Side-chain substitutions in a minibinder against a B box protein

The target is a B box-type domain-containing protein from Thermoprotei.

Target sequence: MEYLGKCEICGKENVELYKCRVCGRRVCREHFRWDKGICVTCEETMCEVCGRKLAVGYCARCGRLVCEDCSVERGPALLCIDCYRKLGTTP

Starting minibinder sequence: SKRKRLIDQNIYRIIRSLLEMKEGIDEKDLKRIKRMVRQIEVMKNVFAGISKGEDLREVLRREIKRKIEELLELFEKNGLSVEEVKRVFGIN

Predicted complex (target, then binder):
Amino acid sequence: MEYLGKCEICGKENVELYKCRVCGRRVCREHFRWDKGICVTCEETMCEVCGRKLAVGYCARCGRLVCEDCSVERGPALLCIDCYRKLGTTP
Amino acid sequence: SKRKRLIDQNIYRIIRSLLEMKEGIDEKDLKRIKRMVRQIEVMKNVFAGISKGEDLREVLRREIKRKIEELLELFEKNGLSVEEVKRVFGIN
């Protein structure tokens, strides 16, 4: 807040702007998720394990979006850290 | 619930193969290219899954385009074929 300008997502001018903590874009209230401090495009592509970094893929087993930190490469696929651990305990 | 897909990261695999054939790529740029390709592929999959909310679809389309443009700049900087990136991502 406290910055009036042009929303970098929708182009609306003379509105209050909020800075996304992930991508740094300044966006209007309609495109900013107040509770998470991120813009809508980052929310749609956010890691579902940690909620802090953008995803680099989907877990091949559970389908969650996962970032580099919350995933393990297994051949051509990614597994989230939770699914990867389960493979180590499967008889 | 999100749609579970047995999705091969086909774009990432193609790009990684191209990167492995090229020598002399800056290591920081190589890591960034790999990450950006994966992120773009995720964004395209999310875009394909949006059936309503046309404002969000347009926003994602613009963001995907912007990210691809950044990727092309990294390819040019490192002497890599921009045409292969365009072909893989379906840009004419």

All structures and binding outcomes described here are computed predictions, not measurements.

1. The first candidate, K44M/I50M, is predicted to bind better than the starting design. In a binder loop, Ile50 has no steady partner, whereas Met50 lies against target Glu44. Binder position 44, in helix 2, makes no lasting contact as lysine or methionine. Elsewhere, binder Gln39 and Leu56 gain contacts with target Leu54 and Val40, respectively. The added packing may explain the gain, though neither substitution is tested alone. This candidate becomes the parent sequence, on which further substitutions are made.

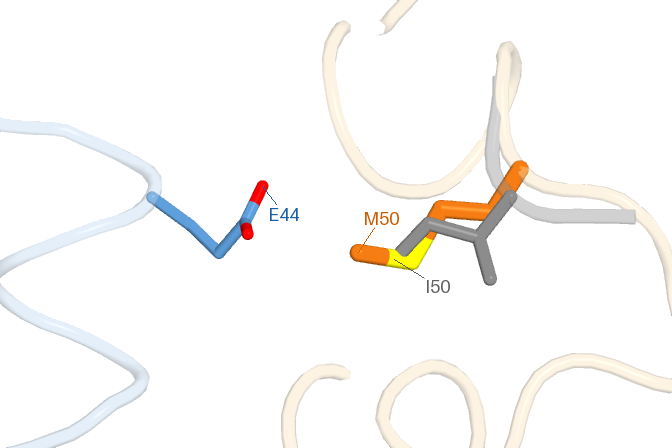
Binder substitution I50M, with the old side chain in gray, the new one in orange and target Glu44 in blue. Only one of the repeated predictions is pictured each time, with dashes for its possible hydrogen bonds; only those that persist from model to model count as bonds in the text.

2. Relative to the parent sequence, V59M/E63S is predicted to strongly disfavor complex formation. Both sites lie in binder helix 3, where Val59 rests on target Ile9 and Glu63 forms a salt bridge with target Arg25. Serine is short and uncharged, so loss of the bridge is a plausible cause, but the candidate cannot be placed reliably on the target and methionine may share the blame. Neither substitution is kept.

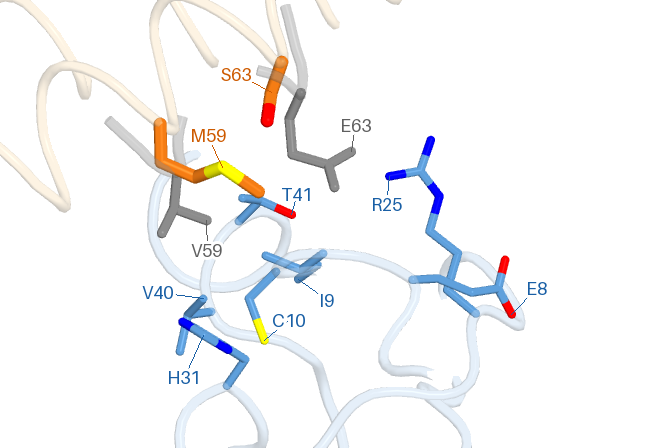
V59M/E63S laid onto the earlier pose, near target Ile9, Arg25, His31 and Thr41.

3. Judged against the parent sequence, the I7V/R38E/M43F candidate has a far looser predicted hold. In the parent's helix 2, Arg38 lies along target Val56 and pairs with target Glu73, while Met43 meets target Thr45. Binder Ile7, in a loop, has no steady contact. Glutamate at position 38 would face a like charge, which may be why no dependable binding arrangement emerges. The parent stands.

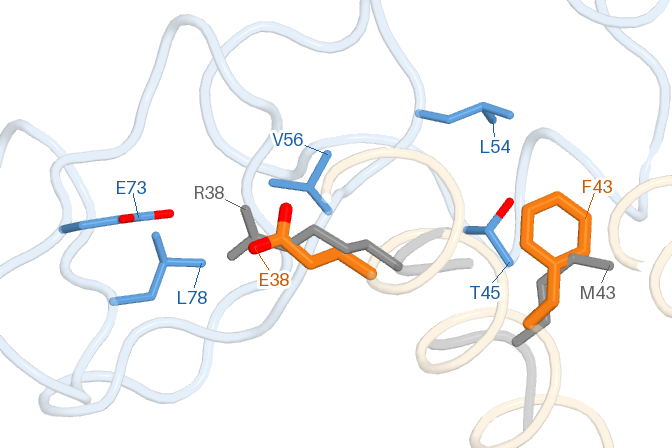
R38E/M43F with target Thr45, Leu54, Val56, Glu73 and Leu78.

4. What R35E/L56E/E63A does is sharply reduce predicted binding. In the parent, binder Arg35 and Glu63 form salt bridges with target Glu68 and Arg25, and binder Leu56 sits against target Val40 and Glu44. The substitutions remove the binder's half of both bridges and would bring new carboxylates near target glutamates. Any of these could be costly, and the modelled complex is too uncertain to separate them. The candidate is dropped.

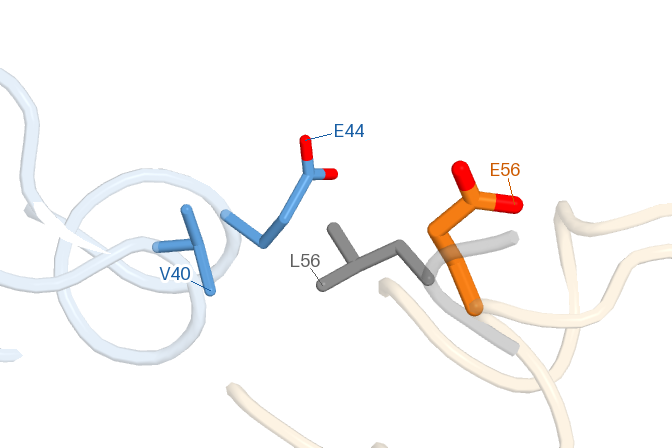
L56E laid onto the earlier pose, beside target Val40 and Glu44.

5. R13P likely leaves complex formation about the same, according to the prediction. Arg13, in binder helix 1, only grazes target Pro76, and proline makes no steady contact. Binder Arg3 gains a salt bridge to target Glu44 and a hydrogen bond to its backbone, without evident net benefit. Proline usually disturbs helices, so its tolerance suggests that this site matters little to recognition. Arg13 is retained.

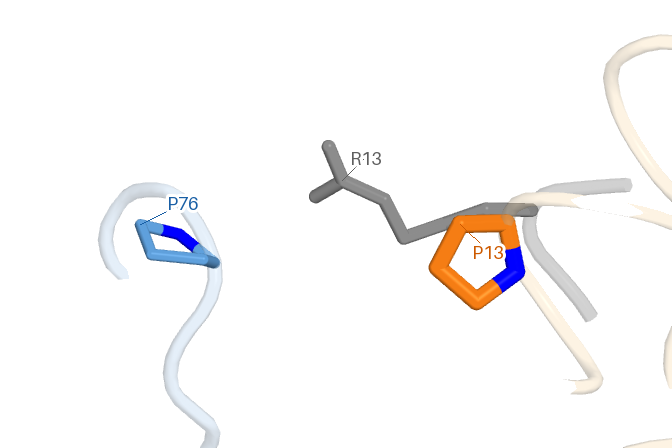
R13P beside target Pro76.

6. Compared with the parent sequence, V59L gives better predicted binding. Binder Val59 touches target Ile9, and leucine keeps that contact while also reaching target His31. Longer by one carbon and still nonpolar, leucine probably fills this part of the interface more completely, and it is generally more at home in a helix than valine. Leu59 joins the parent sequence.

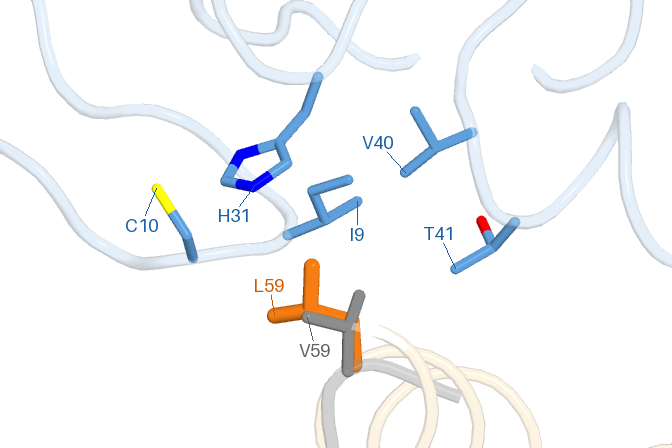
V59L among target Ile9, Cys10, His31, Val40 and Thr41.

7. Relative to the new parent, R38S/N45E/L56A seems in the model to disfavor association greatly. The substitutions remove binder Arg38, with its bridge to target Glu73, replace binder Asn45, which stacks against and hydrogen-bonds to target Tyr58, and shorten binder Leu56 opposite target Val40 and Glu44. No trustworthy placement results, perhaps because helices 2 and 3 lose support together. None is carried forward.

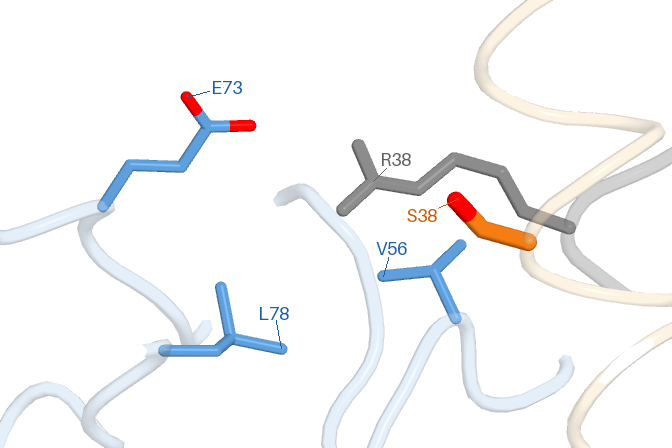
R38S with target Val56, Glu73 and Leu78.

8. The N10E candidate's predicted hold on the target is looser than the parent's. Position 10 lies in a binder loop and has no steady target contact as either asparagine or glutamate. The substitution adds a negative charge, but the contacts do not explain the loss. Asn10 stays.

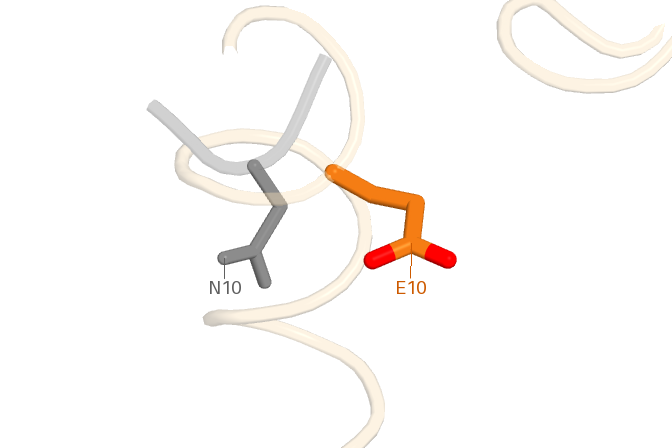
N10E, with the old binder laid onto the new pose and no target residue near enough to draw.

9. The effect of L56S is to reduce predicted binding. Binder Leu56 covers target Val40 and Glu44, whereas serine merely brushes Glu44. A new contact between binder Ile7 and target Tyr58 does not make up the difference. This site appears to need nonpolar bulk, a reading consistent with the earlier candidates carrying glutamate or alanine here. Leucine is kept.

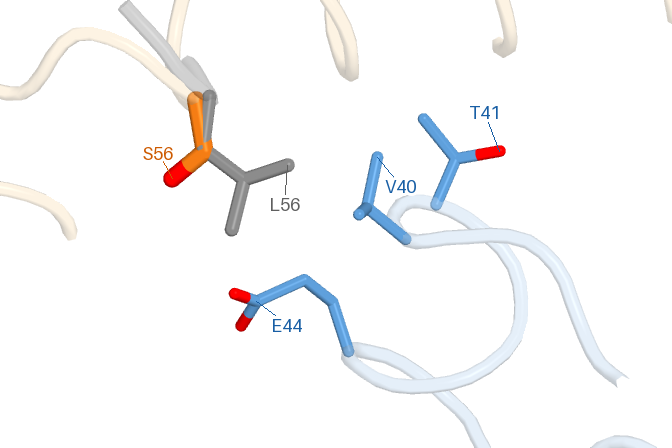
L56S opposite target Val40, Thr41 and Glu44.

10. R38M/R66E is expected to disfavor complex formation severely. Binder Met38 still rests on target Val56 but cannot pair with Glu73, and binder Arg35 loses its packing against target Glu68. In binder helix 3, Arg66 lies against the like-charged target Arg25, and Glu66 turns that encounter into a salt bridge. The new pair looks attractive, yet with two substitutions it cannot be assumed to help. The parent is unchanged.

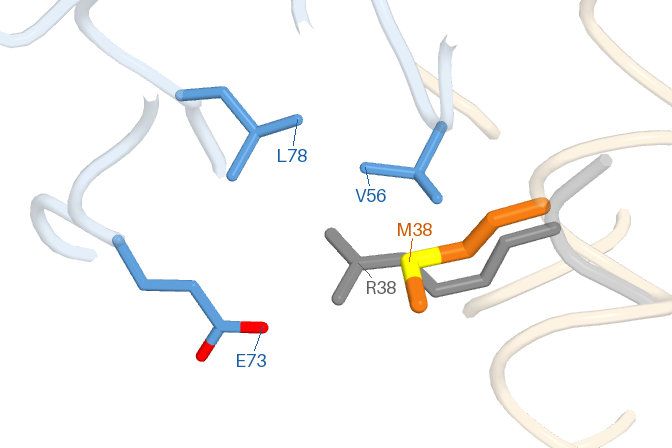
R38M with target Val56, Glu73 and Leu78.

11. Set against the parent sequence, Q9N/F47E/K67R is predicted to bind better. Binder positions 9, in a loop, and 47, in helix 2, have no steady contacts before or after. Binder Lys67 has none either, while Arg67 approaches target Arg25, hardly an obvious advantage. However, binder Glu70 gains a salt bridge to that arginine, binder Glu63 packs against it, and binder Leu60 meets target Thr41. Helix 3 may therefore sit more snugly, although no one substitution can be credited. All three enter the parent sequence.

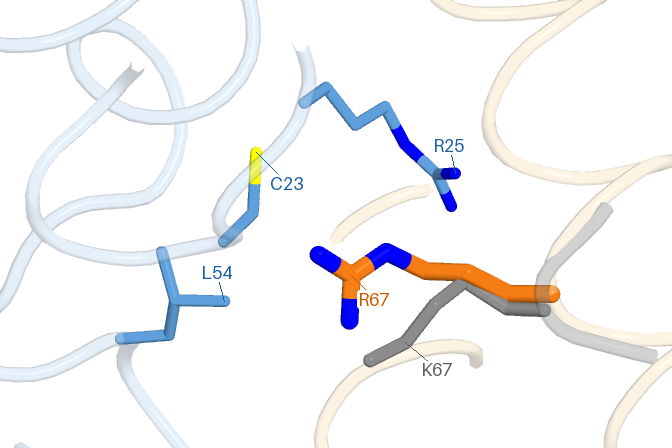
K67R with target Cys23, Arg25 and Leu54.

12. Relative to this parent, R38M/E63Y appears to disfavor the computed complex heavily. The binder adopts a different pose, in which its residue 38 leaves target Val56 and Glu73 for Glu44, Thr45 and Leu65. Binder Tyr63 finds no steady partner, where glutamate engages target Arg25 and Thr41. Removing a salt bridge from each of helices 2 and 3 plausibly takes away what sets their position. The candidate is set aside.

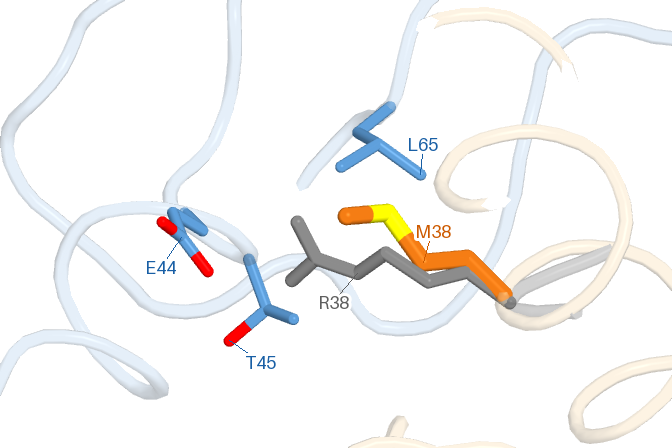
R38M near target Glu44, Thr45 and Leu65, with the old binder laid onto the new pose.

13. With R66E alone, the modelled hold on the target is far looser than the parent's. Binder Arg66, although close to target Arg25, donates a hydrogen bond to the backbone of target Glu8. Glutamate trades this for a salt bridge with Arg25, while binder Glu63 loses its packing on that residue and binder Arg62 gains a hydrogen bond to the backbone of target Ile9. Since binder Glu63 and Glu70 already pair with the target arginine, another carboxylate may crowd them and be worth less than the lost bond. Arg66 remains.

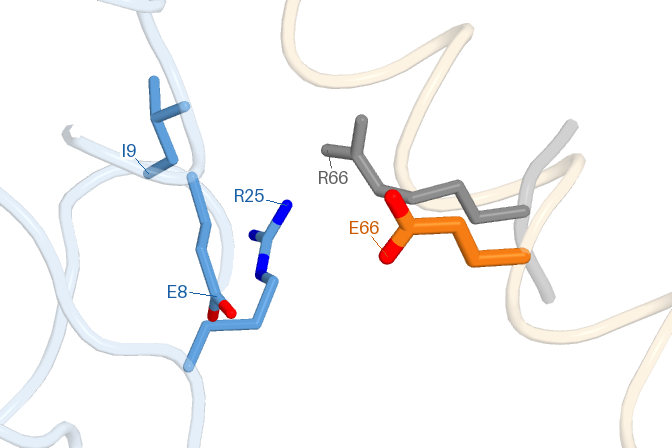
R66E with target Glu8, Ile9 and Arg25.

14. R62M essentially leaves predicted binding as it was. Arg62, in binder helix 3, has only glancing contact with target Ile9 and Cys10, and methionine has none that persists. The site seems peripheral, with little to lose when its charge is removed. The substitution is not adopted.

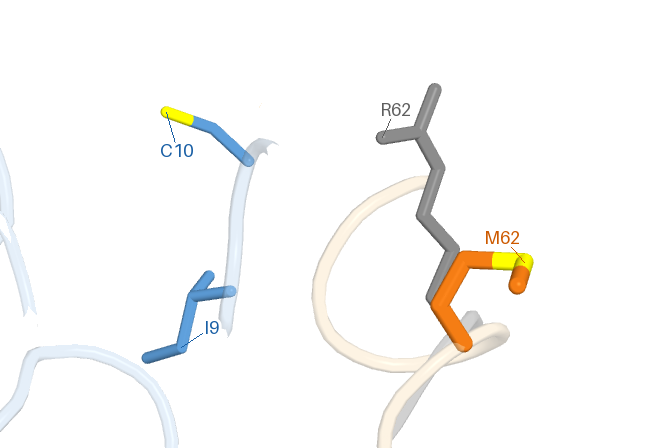
R62M beside target Ile9 and Cys10.

15. R13Y is expected to have little effect on complex formation. Binder Tyr13 skims target Pro76 just as arginine does, so the aromatic ring apparently finds little surface to cover. A new hydrogen bond from binder Arg62 to the backbone of target Cys10 brings no clear advantage. The parent keeps its arginine.

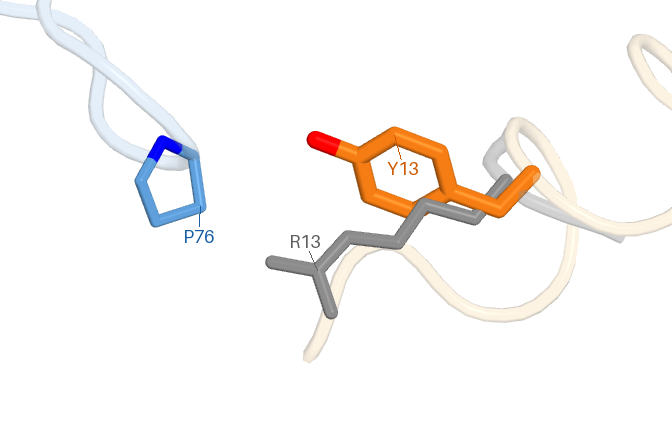
R13Y beside target Pro76.

16. In comparison with the parent sequence, R38M/N45L is predicted to bind worse. Binder Met38 preserves the contact with target Val56, and binder Leu45 rests on target Tyr58 as asparagine does. The evident loss is the salt bridge to target Glu73, which suggests that nonpolar packing replaces only part of what arginine supplies, though Leu45 may also carry a cost. Both are discarded.

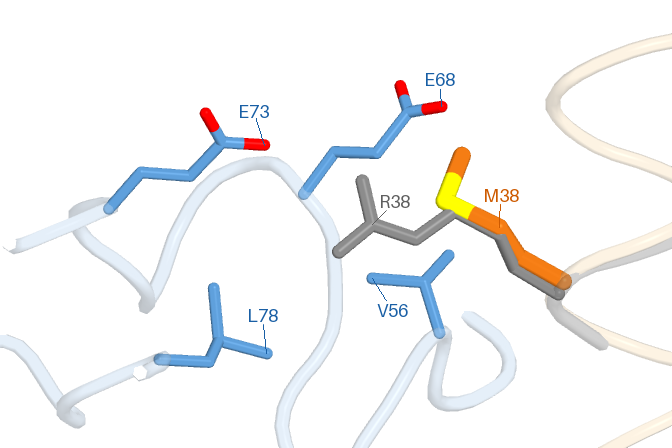
R38M with target Val56, Glu68, Glu73 and Leu78.

17. Relative to the parent, R35H/M43F/E63S seems to weaken the predicted association greatly. The pose changes: binder residue 35 exchanges its salt bridge with target Glu68 for a hydrogen bond to target Glu48, and binder residue 43 moves from target Thr45 to Tyr58 and Gly63. Binder Ser63 retains none of glutamate's contacts with target Arg25 and Thr41. As in candidate 12, lost charge pairs may let the binder shift, although the bulkier phenylalanine could contribute. The parent stands.

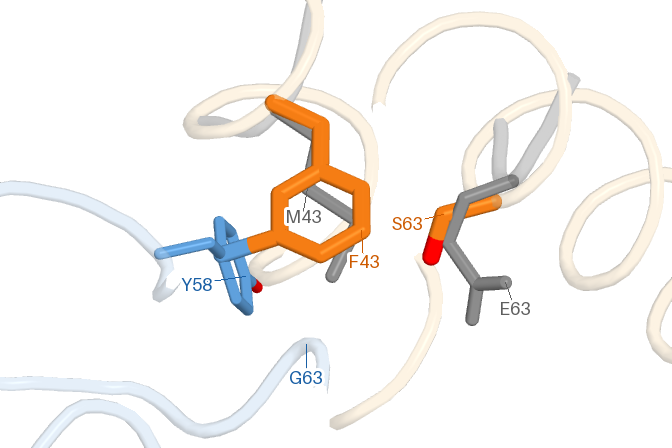
M43F/E63S with target Tyr58 and Gly63, the old binder laid onto the new pose.

18. Judged against the parent sequence, the R13K candidate's predicted hold is neither appreciably firmer nor looser. Lysine preserves the positive charge on binder helix 1 but gives up the faint contact with target Pro76. As with proline and tyrosine, the result suggests that little depends on this side chain. It is not carried forward.

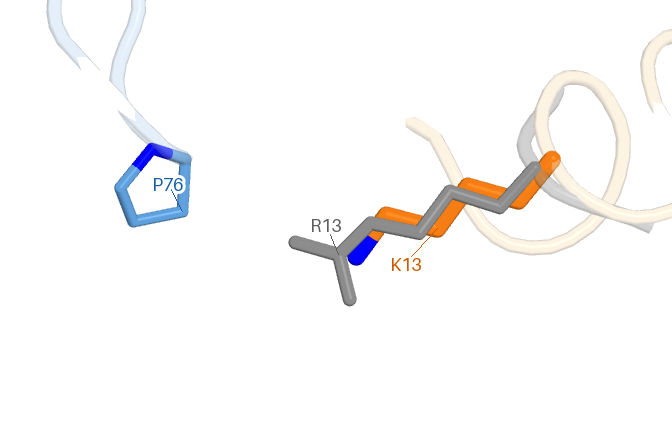
R13K beside target Pro76.

19. What R13E/Q39Y/N45T does is reduce predicted binding. Binder Glu13 has no steady contact, and binder Thr45 still meets target Tyr58. Binder Tyr39 keeps glutamine's contact with target Leu54 and adds packing and a hydrogen bond to target Thr45. That target threonine gains binder Val42 as a neighbor but loses binder Met43. Binder Leu6 also reaches target Tyr58, and binder Arg62 bonds to the backbone of target Cys10. Tyrosine may displace a more useful methionine contact, but the cause is not isolated. The candidate is dropped.

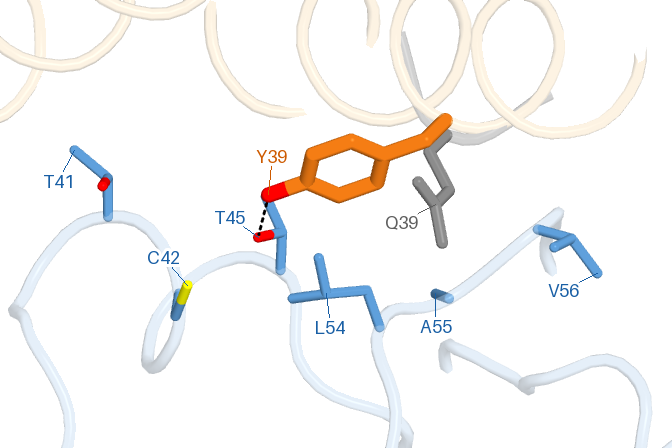
Q39Y with target Thr41, Thr45, Leu54 and Val56.

The best design overall is candidate 11, which carries Q9N/K44M/F47E/I50M/V59L/K67R and is predicted to bind far better than the starting design.

Final sequence: SKRKRLIDNNIYRIIRSLLEMKEGIDEKDLKRIKRMVRQIEVMMNVEAGMSKGEDLRELLRREIKRRIEELLELFEKNGLSVEEVKRVFGIN

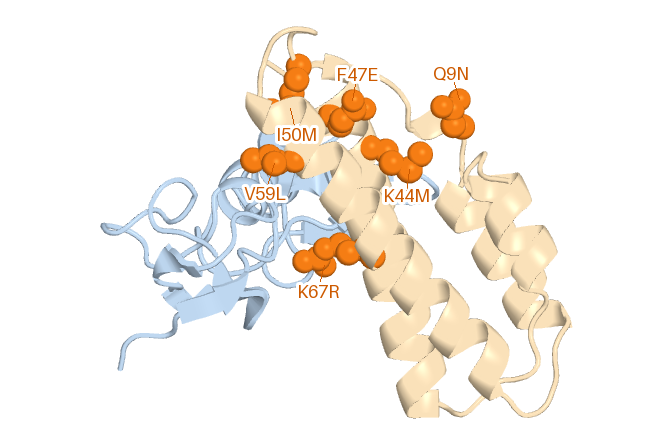
The whole final complex, with the target in pale blue, the binder in pale orange and side chains that differ from the start as orange spheres.

For this target, the predictions favor an interface carried by binder helices 2 and 3, combining nonpolar packing with specific charge pairs. On helix 2, they favor arginines at 35 and 38 opposite target Glu68 and Glu73. Alongside these, binder Gln39 meets target Leu54, Val42 covers target Ala55 to Gly57, Met43 and Val46 meet target Thr45, and Asn45 rests on target Tyr58. None of these positions is varied alone, so their individual requirements remain inferences.

On helix 3, single substitutions support leucine at 56 against target Val40 and Glu44, leucine at 59 against target Ile9, Cys10 and His31, and arginine at 66 reaching the backbone of target Glu8. Binder Leu60 adds packing on target Thr41, and glutamates at 63 and 70 pair with target Arg25. Binder positions 13 and 62 tolerate the single replacements tried but gain nothing from them.

The predictions argue against small or polar residues at binder position 56, glutamate at 10 or 66, and replacement of Arg38 or Glu63, since every candidate lacking either fares worse. They favor preserving the existing network over adding a salt bridge or hydrogen bond at its expense, even where two like charges sit close together.